A phenylalanine at the start of a helix is the landmark of this site on a Bacteroidota thioesterase. Beside it runs a strand with backbone groups available for pairing, and an 84-residue minibinder is modelled against both features. The effects described here come from a structural model, so structures and outcomes alike are plausible predictions that no measurement has confirmed.

Target sequence: MNQNTSALIKSLKHPFKSRMFLIFNLPNAFFSGVRIRDVTENSCLVKNPFRSTYFACLSMAAEMSTGALCLVHLYKRNPPVSMLVVKVESEYFKKAIGRTTFTCEDGVLIRDTIERAISTGEAQTVKAKSVGKNSDGAVVAEFLVTWSFKVKSGPDSYRESKLKNGAL

Starting binder: GTFFSIRRSGNKAELVRELKDEDGKIVYRITIEITPKPSDDDDPEYTIRQTLYYADGDPYSAPRLQLLLEVDSVIEQLRRSLRS

Modelled complex:
């Protein structure tokens, strides 16, 4: 496990540090009130403590459970990698009642996709699944969140290209 | 300019929010499609697909939350029109 990934996982397990991380990196999720409750290299569980049943709140909790795993695997990567949600597909089975949890278990798949984006230099996508459950464990929704990863372009890559061309 | 629409056709709905710059290029476009699943159940199920485009690659700068907040109201309207 990458040391930067391990460090961010520890921060996301901390209740105050995780809230600070959300407001700066996922502000819509912060204001929805959702909370990261468990995070590992492969899994993330997000709790909705306000008993909100609006689809917007469910979608943000689901997206955060997938997005947190993206962030832990690309945090302080060299080269830096961008992440972007490009599609969200969901099945809404029944109205959520009470507190809900959203769990994604695709962290290794996300990591492997990021590694492929780095090795190929081309944009790579992954569909990450998040399952939403009521407090009694009944499934209320399933989300497929498509994340796109690409190595960032910047002055350093331009400068490197110019140095190669100037070697004549 | 900002564009917003909600369109309903039968038991389907489409919500769109879009911003174009002065040159007419799309800065962002958010589309939410609500379609029924084939089901005879008393508690109808829907597939909700969100397609997101961001020219700057910033998925959280757009006002997607406002569009998402409309989804529950649209689903309820679809359910009422099917029952009546």
């Amino acid at each position: 496990m990458n040391q930067n990934t391990s460090a961010l996982i520890k921060s996301l397990k901390h209740p105050f540090k995780s809230r600070m991380f959300l407001i700066f990196n996922l502000p819509n999720a912060f204001f929805s009130g959702v909370r990261i409750r468990d995070v590992t290299e492969n899994s993330c569980l997000v709790k909705n403590p306000f008993r909100s049943t609006y689809f917007a709140c469910l979608s943000m909790a689901a997206e955060m459970s997938t997005g947190a795993l993206c962030l832990v695997h690309l945090y302080k990567r060299n080269p830096p990698v961008s992440m972007l949600v490009v599609k969200v597909e969901s099945e809404y089975f029944k109205k959520a009642i009470g507190r809900t949890t959203f769990t994604c278990e695709d962290g290794v798949l996300i990591r492997d996709t990021i590694e492929r984006a780095i090795s190929t230099g081309e944009a790579q996508t992954v569909k990450a699944k998040s399952v939403g459950k009521n407090s009694d464990g009944a499934v209320v929704a399933e989300f497929l969140v498509t994340w796109s990863f690409k190595v960032k372009s910047g002055p350093d890559s331009y400068r490197e290209s110019k140095l190669k061309n100037g070697a004549l | 300019g900002t564009f917003f629409s909600i369109r309903r056709s039968g038991n389907k709905a489409e919500l769109v929010r879009e911003l174009k710059d002065e040159d007419g290029k799309i800065v962002y476009r958010i589309t939410i499609e609500i379609t029924p699943k084939p089901s005879d159940d008393d508690d109808p199920e829907y597939t909700i697909r969100q397609t997101l485009y961001y020219a700057d690659g910033d998925p959280y700068s757009a006002p997607r939350l406002q569009l998402l907040l409309e989804v529950d109201s649209v689903i309820e309207q679809l359910r009422r029109s099917l029952r009546s």

The binder's fourth strand pairs with the target backbone from Val86 to Tyr92. Its helix lies against the landmark, Phe55, and the target's neighbouring Tyr54, Ala56, Met60 and Glu63. Every edit is made in the binder, on the best design so far, called the incumbent.

## Variant 1

Phenylalanine 4 to leucine, lysine 37 to aspartate, glutamine 50 to glutamate and valine 71 to alanine together give a predicted loss. Position 4 has no steady target contact either way. Binder Lys37 forms a salt bridge with target Glu91, which aspartate cannot keep, and the shorter Ala71 no longer reaches target Phe55.

The strand pairing also slips. Binder Gln50 pairs with target Val88 and hydrogen bonds to Ser59, whereas Glu50 bonds to Ser90 and Tyr92, and the backbone of binder Ile48 moves from target Ser90 to Tyr92. The changed register may contribute to the loss, but no single edit can be blamed.

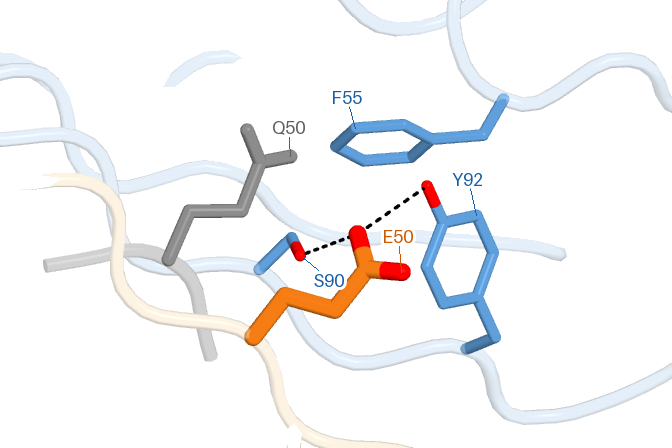
Glutamine 50 to glutamate, with the old binder laid onto the new pose, the old side chain gray, the new one orange, and target Phe55, Ser90 and Tyr92 blue. The close-ups each come from a single predicted structure, whose polar contacts are dashed; the text follows the consensus of the predictions, so the two can differ.

## Variant 2

Lysine 37 to isoleucine, glycine 57 to phenylalanine, valine 71 to tryptophan and aspartate 72 to isoleucine underperform badly in silico. The model cannot place this binder reliably, so only the old contacts offer clues. Binder Asp72 hydrogen bonds to the backbone of target Phe55, and binder Lys37 pairs with target Glu91. An isoleucine side chain can do neither. Tryptophan may also crowd the spot where Val71 meets Phe55, while Phe57 adds bulk to a binder loop that only grazes target Leu84.

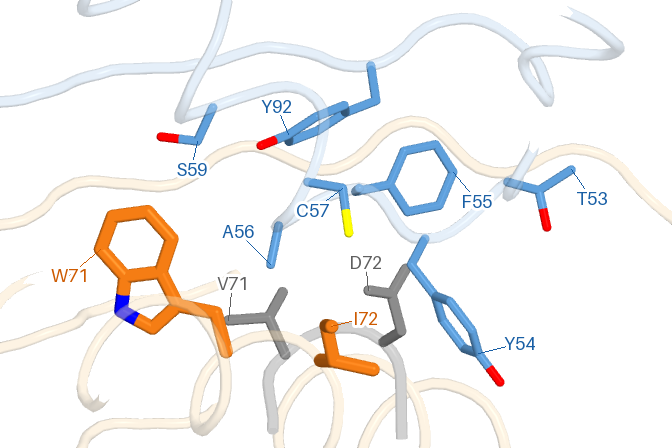
Aspartate 72 to isoleucine and valine 71 to tryptophan, near target Tyr54, Phe55, Ala56 and Tyr92.

## Variant 3

The pair glutamine 50 to glutamate and leucine 52 to isoleucine is predicted to be deleterious. In the incumbent, binder positions 50 and 52 make backbone hydrogen bonds with target Val88 and Val86, respectively, and both replacements make only faint contact with those partners. The pose shifts, binder Tyr46 loses its pairing with target Tyr92, and binder Leu68 leaves target Phe55 as Ile75 arrives there. A loosened strand is the likely cost, though either edit could be responsible.

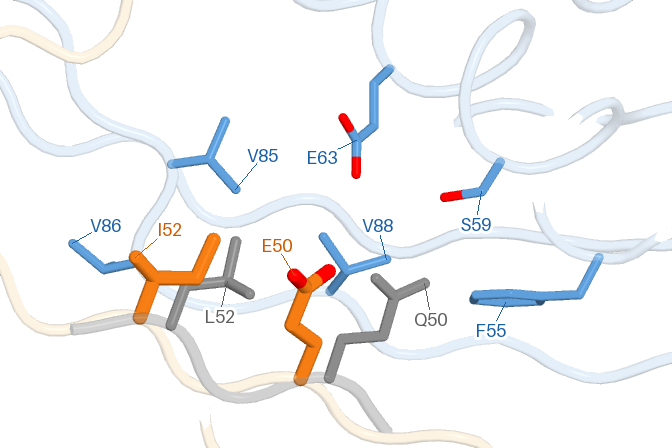
Glutamine 50 to glutamate and leucine 52 to isoleucine, with target Ser59, Glu63, Val85, Val86 and Val88.

## Variant 4

With tyrosine 54 to tryptophan, arginine 64 to proline, leucine 65 to methionine and aspartate 72 to isoleucine, the predicted loss is large. No dependable pose emerges. In the incumbent, binder Tyr54 rests on target Leu84, Leu65 on Met60, and Arg64 forms a salt bridge with Glu63. Proline removes that charge and may disturb the binder's helix, while Ile72 again gives up the side-chain hydrogen bond to the target backbone.

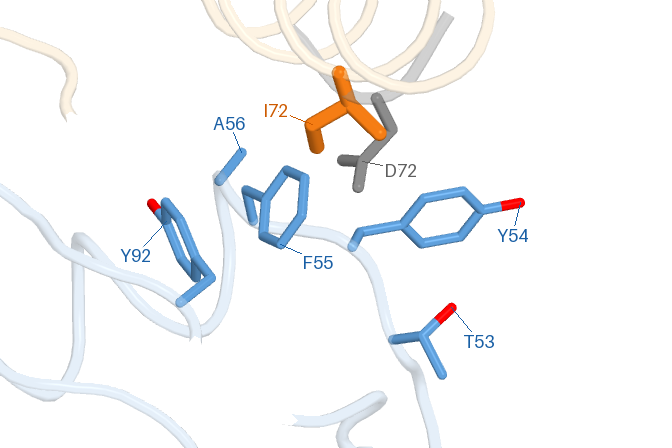
Aspartate 72 to isoleucine, beside target Thr53, Tyr54, Phe55 and Ala56.

## Variant 5

Isoleucine 48 to phenylalanine, on its own, is predicted to be strongly deleterious. Binder Ile48 sits against target Phe55 and Tyr92 while its backbone pairs with Ser90, so it joins the target's helix and strand in one interaction. With phenylalanine, the model finds no convincing arrangement. The space beside the target's aromatic rings probably suits a compact aliphatic group and cannot take another ring without displacing the strand.

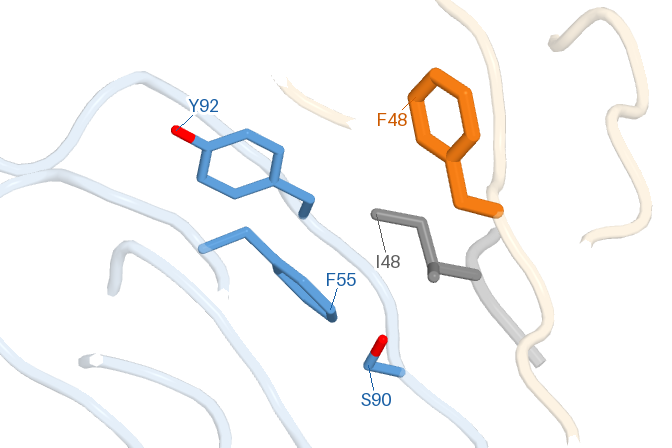
Isoleucine 48 to phenylalanine, laid onto the earlier design's pose, with target Phe55, Ser90 and Tyr92.

## Variant 6

Arginine 49 to tryptophan underperforms the incumbent in silico. Binder Arg49 lies on the opposite face of the strand from Ile48 and forms a salt bridge with target Glu89. The variant's placement is uncertain. This face of the target strand carries Lys87, Glu89 and Glu91, and a large, uncharged ring is presumably a poor partner for them.

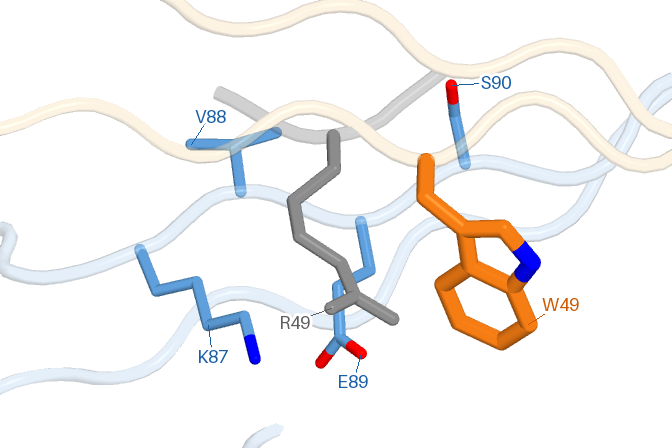
Arginine 49 to tryptophan, alongside target Lys87, Val88, Glu89 and Ser90.

## Variant 7

A predicted loss follows arginine 64 to lysine combined with leucine 65 to phenylalanine. Although lysine keeps the positive charge, it does not hold the binder's salt bridge to target Glu63. Phe65 retains the contact with target Met60 and adds Ala56, and binder Asp72 gains a hydrogen bond to the Ala56 backbone. However, binder Gln50 loses its bond to target Ser59, and Lys37 its packing against Glu91. The additions apparently fail to repay these losses.

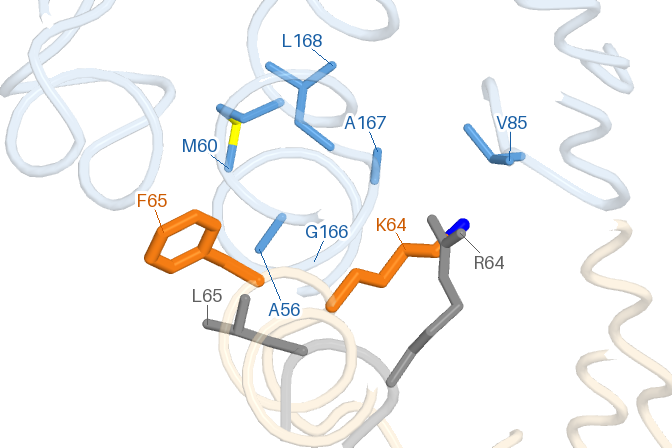
Arginine 64 to lysine and leucine 65 to phenylalanine, with the old binder laid onto the new pose, near target Ala56, Met60 and Gly166.

## Variant 8

Isoleucine 48 to asparagine, leucine 69 to tyrosine, aspartate 72 to valine and isoleucine 75 to phenylalanine produce a large predicted loss. The complex is too uncertain to read. Asn48 would bring a polar amide to target Phe55 and Tyr92, and Val72 cannot replace the aspartate's hydrogen bond. Bulkier rings also replace binder Leu69, which rests on target Ala56, and Ile75, which brushes Tyr92. Any of these could matter.

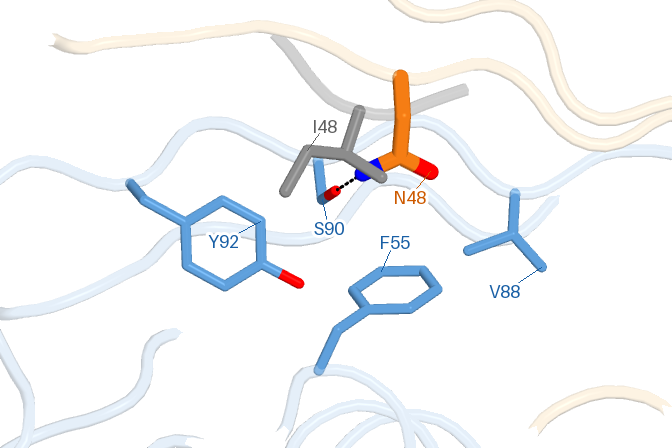
Isoleucine 48 to asparagine, among target Phe55, Val88, Ser90 and Tyr92.

## Variant 9

Glutamine 50 to glutamate with leucine 68 to arginine outperforms the incumbent in silico. Binder Arg68 keeps the leucine's packing against target Phe55 and Ala56, and adds a hydrogen bond to Ser59 and a salt bridge with Glu63. Arginine suits such a spot because its aliphatic stem can cover nonpolar surface while its tip reaches polar groups.

Binder Glu50 keeps the backbone pairing with target Val88 but gives up the Ser59 bond. The pose shifts, and binder Lys37 gains a bond to the backbone of target Tyr92. Since Glu50 also appears in two losing variants, Arg68 is the likelier source of the gain, though it is not tested alone. Both edits are carried forward.

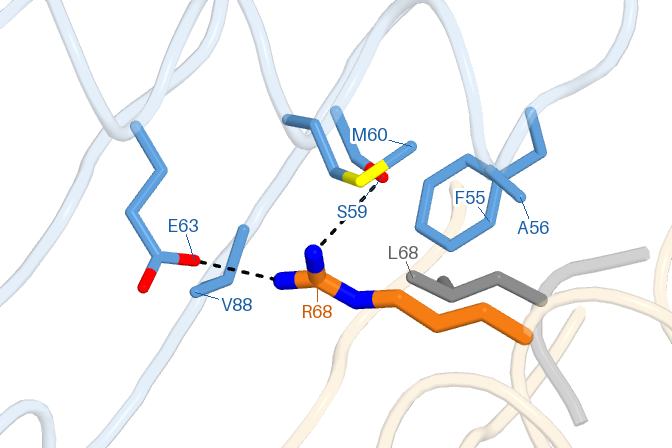
Leucine 68 to arginine, with target Phe55, Ala56, Ser59 and Glu63.

## Variant 10

Glutamate 45 to arginine is predicted to be neutral. This binder loop residue stays against target Phe93, losing its contact with Tyr92 and gaining a salt bridge to Glu91. Binder Asp43 picks up target Lys94, while Lys37 drops its bond to the Tyr92 backbone. The exchanges seem to cancel, and the incumbent stays.

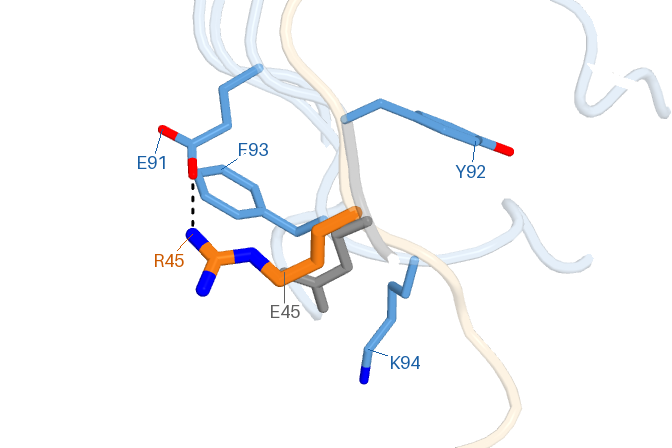
Glutamate 45 to arginine, near target Glu91, Tyr92, Phe93 and Lys94.

## Variant 11

Lysine 20 to phenylalanine and threonine 51 to aspartate are, together, strongly deleterious in the prediction. Binder Lys20 has no steady target contact and Thr51 only skims target Val86 and Lys87, so the contacts do not explain why a reliable pose disappears. Aspartate favours strands less than threonine does, which might weaken the binder's pairing edge.

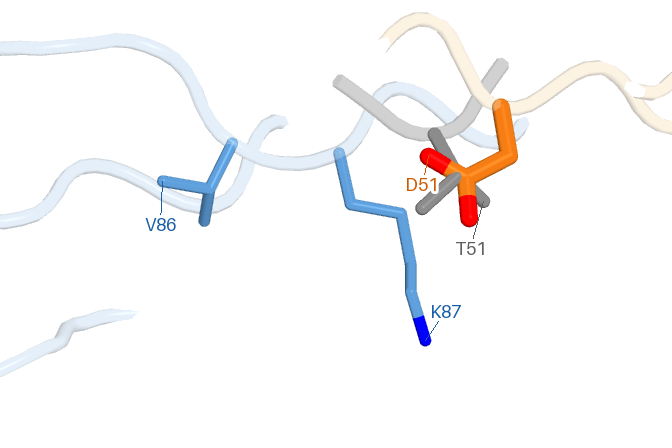
Threonine 51 to aspartate, laid onto the earlier design's pose, beside target Val86 and Lys87.

## Variant 12

Aspartate 43 to alanine, glutamate 45 to aspartate, glutamate 50 to asparagine and leucine 65 to phenylalanine fall far short of the incumbent in silico. The model settles on no trustworthy complex. Ala43 removes the binder's salt bridge to target Lys95, and Asp45 shortens a side chain that lies against target Tyr92 and Phe93. Asn50 may be less suited to the strand that pairs with target Val88. Binder Leu65 has no steady target contact in this incumbent, leaving the role of its replacement unclear.

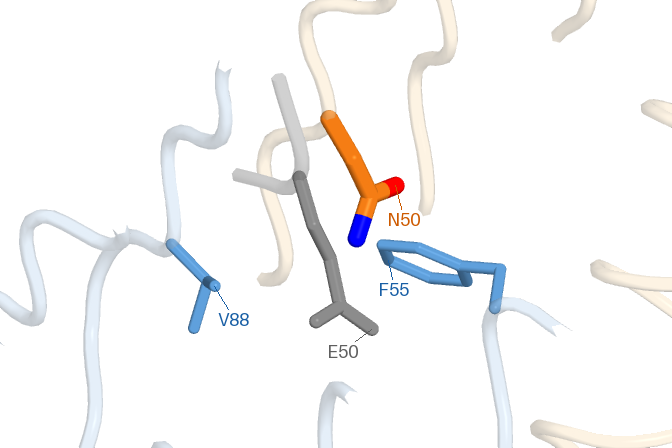
Glutamate 50 to asparagine, laid onto the earlier design's pose, with target Phe55 and Val88.

## Variant 13

Glutamate 45 to arginine, isoleucine 48 to valine, arginine 49 to glutamate and proline 59 to leucine bring a predicted gain. Binder Val48 preserves the pairing with target Ser90 and touches both Phe55 and Tyr92, whereas this incumbent's Ile48 packs only against Phe55. Binder Glu49 trades the salt bridge with target Glu89 for one with Lys87, despite the like charge of Glu89 nearby. That suggests either charge can find a partner here.

Binder Arg45 rests on target Phe93, and Leu59 lacks the proline's contact with target Leu84. As the pose shifts, binder Ala62 hydrogen bonds to target Asn28 and Asp72 meets Ala56, while Lys37 loses its bond to Tyr92. The credit cannot be divided, and all four edits enter the incumbent.

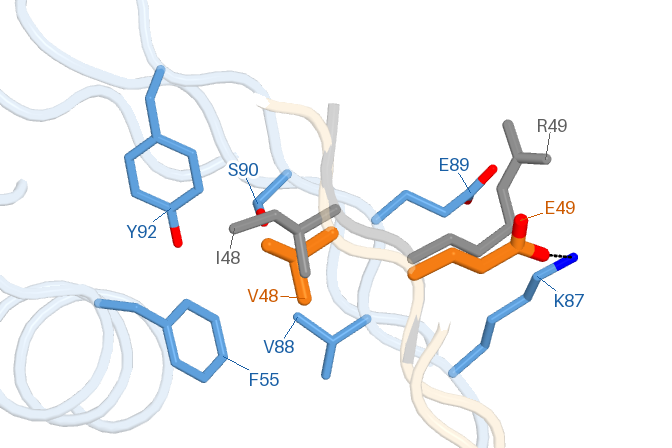
Isoleucine 48 to valine and arginine 49 to glutamate, with target Phe55, Lys87, Glu89, Ser90 and Tyr92.

## Variant 14

The combination of proline 44 to arginine, arginine 45 to glutamate, leucine 65 to glycine and leucine 69 to isoleucine incurs a large predicted loss. No pose is credible. Binder Pro44 lightly touches target Tyr92 and Lys95, and Arg45 lies on Phe93, although glutamate serves about as well at 45 in an earlier comparison. Binder Leu65 grazes target Ala56 and Leu69 packs against it. Glycine and isoleucine both favour helices less than leucine, so a weakened binder helix is one possible cause.

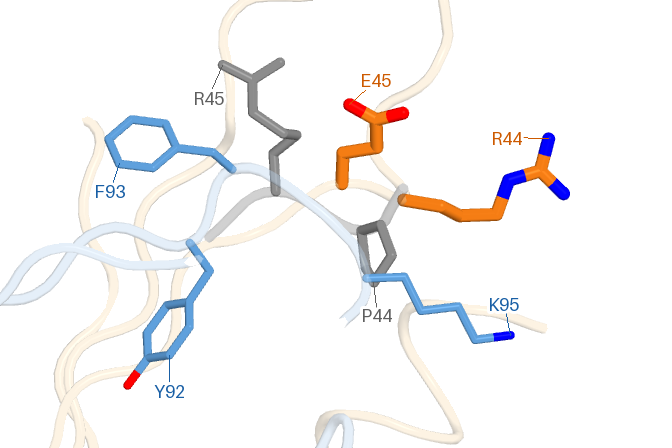
Proline 44 to arginine and arginine 45 to glutamate, laid onto the earlier design's pose, near target Tyr92, Phe93 and Lys95.

## Variant 15

Tyrosine 54 to serine is predicted to be beneficial. Binder Tyr54 packs against target Leu84 and hydrogen bonds to the Val85 backbone, whereas Ser54 makes no steady target contact. The binder also loses the salt bridge from Lys37 to target Glu91, the bond from Ala62 to Asn28, and the contact of Asp72 with Ala56. Binder Leu59, however, now reaches target Asn165. Removing the ring may let that loop settle against the target, but the contacts explain the gain only in part. The edit is kept.

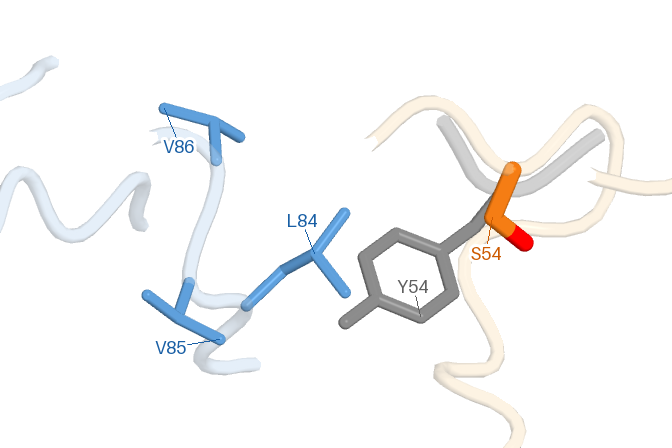
Tyrosine 54 to serine, beside target Leu84, Val85 and Val86.

## What the predictions favor

Variant 15 is the best design overall, with a confidently modelled interface and a large predicted gain over the start. It carries Arg45, Val48, Glu49, Glu50, Ser54, Leu59 and Arg68.

Final binder: GTFFSIRRSGNKAELVRELKDEDGKIVYRITIEITPKPSDDDDPRYTVEETLYSADGDLYSAPRLQLRLEVDSVIEQLRRSLRS

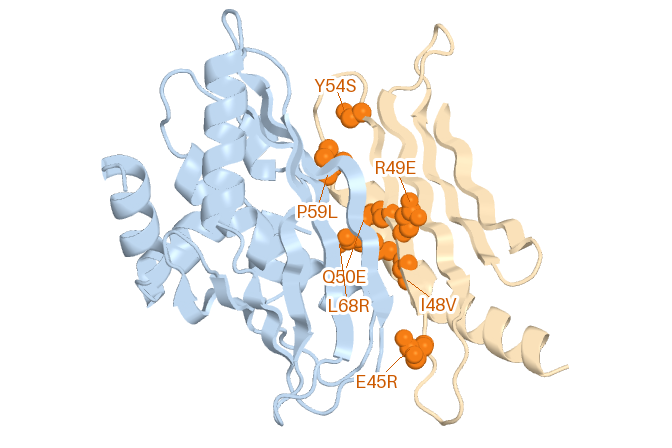
The whole final complex, with the target pale blue, the binder pale orange and the side chains that differ from the start as orange spheres.

The predictions favor a binder strand whose positions 46, 48, 50 and 52 pair with the backbone of target Tyr92, Ser90, Val88 and Val86. Binder position 48 suits a compact aliphatic side chain against target Phe55 and Tyr92, and Leu52 covers target Val85 and Val86. Position 49 suits a charged residue that can pair with target Lys87 or Glu89. Position 45 tolerates either glutamate or arginine.

On the binder's helix, they favor arginines at 64 and 68 facing target Glu63, with Arg68 also covering Phe55 and Ala56 and bonding to Ser59. Binder Leu69 and Val71 supply nonpolar packing, and Asp72 bonds to the target's Phe55 backbone. Small serine is preferred over tyrosine at binder position 54 in the final setting, where Leu59 lies against target Leu84, Asn165 and Gly166.

The clearest things to avoid are phenylalanine at binder position 48 and tryptophan at 49, each a predicted loss on its own. Nonpolar replacements for Asp72, proline or glycine in the helix, and edits that loosen the strand pairing also look unfavorable, though that evidence comes only from combined edits.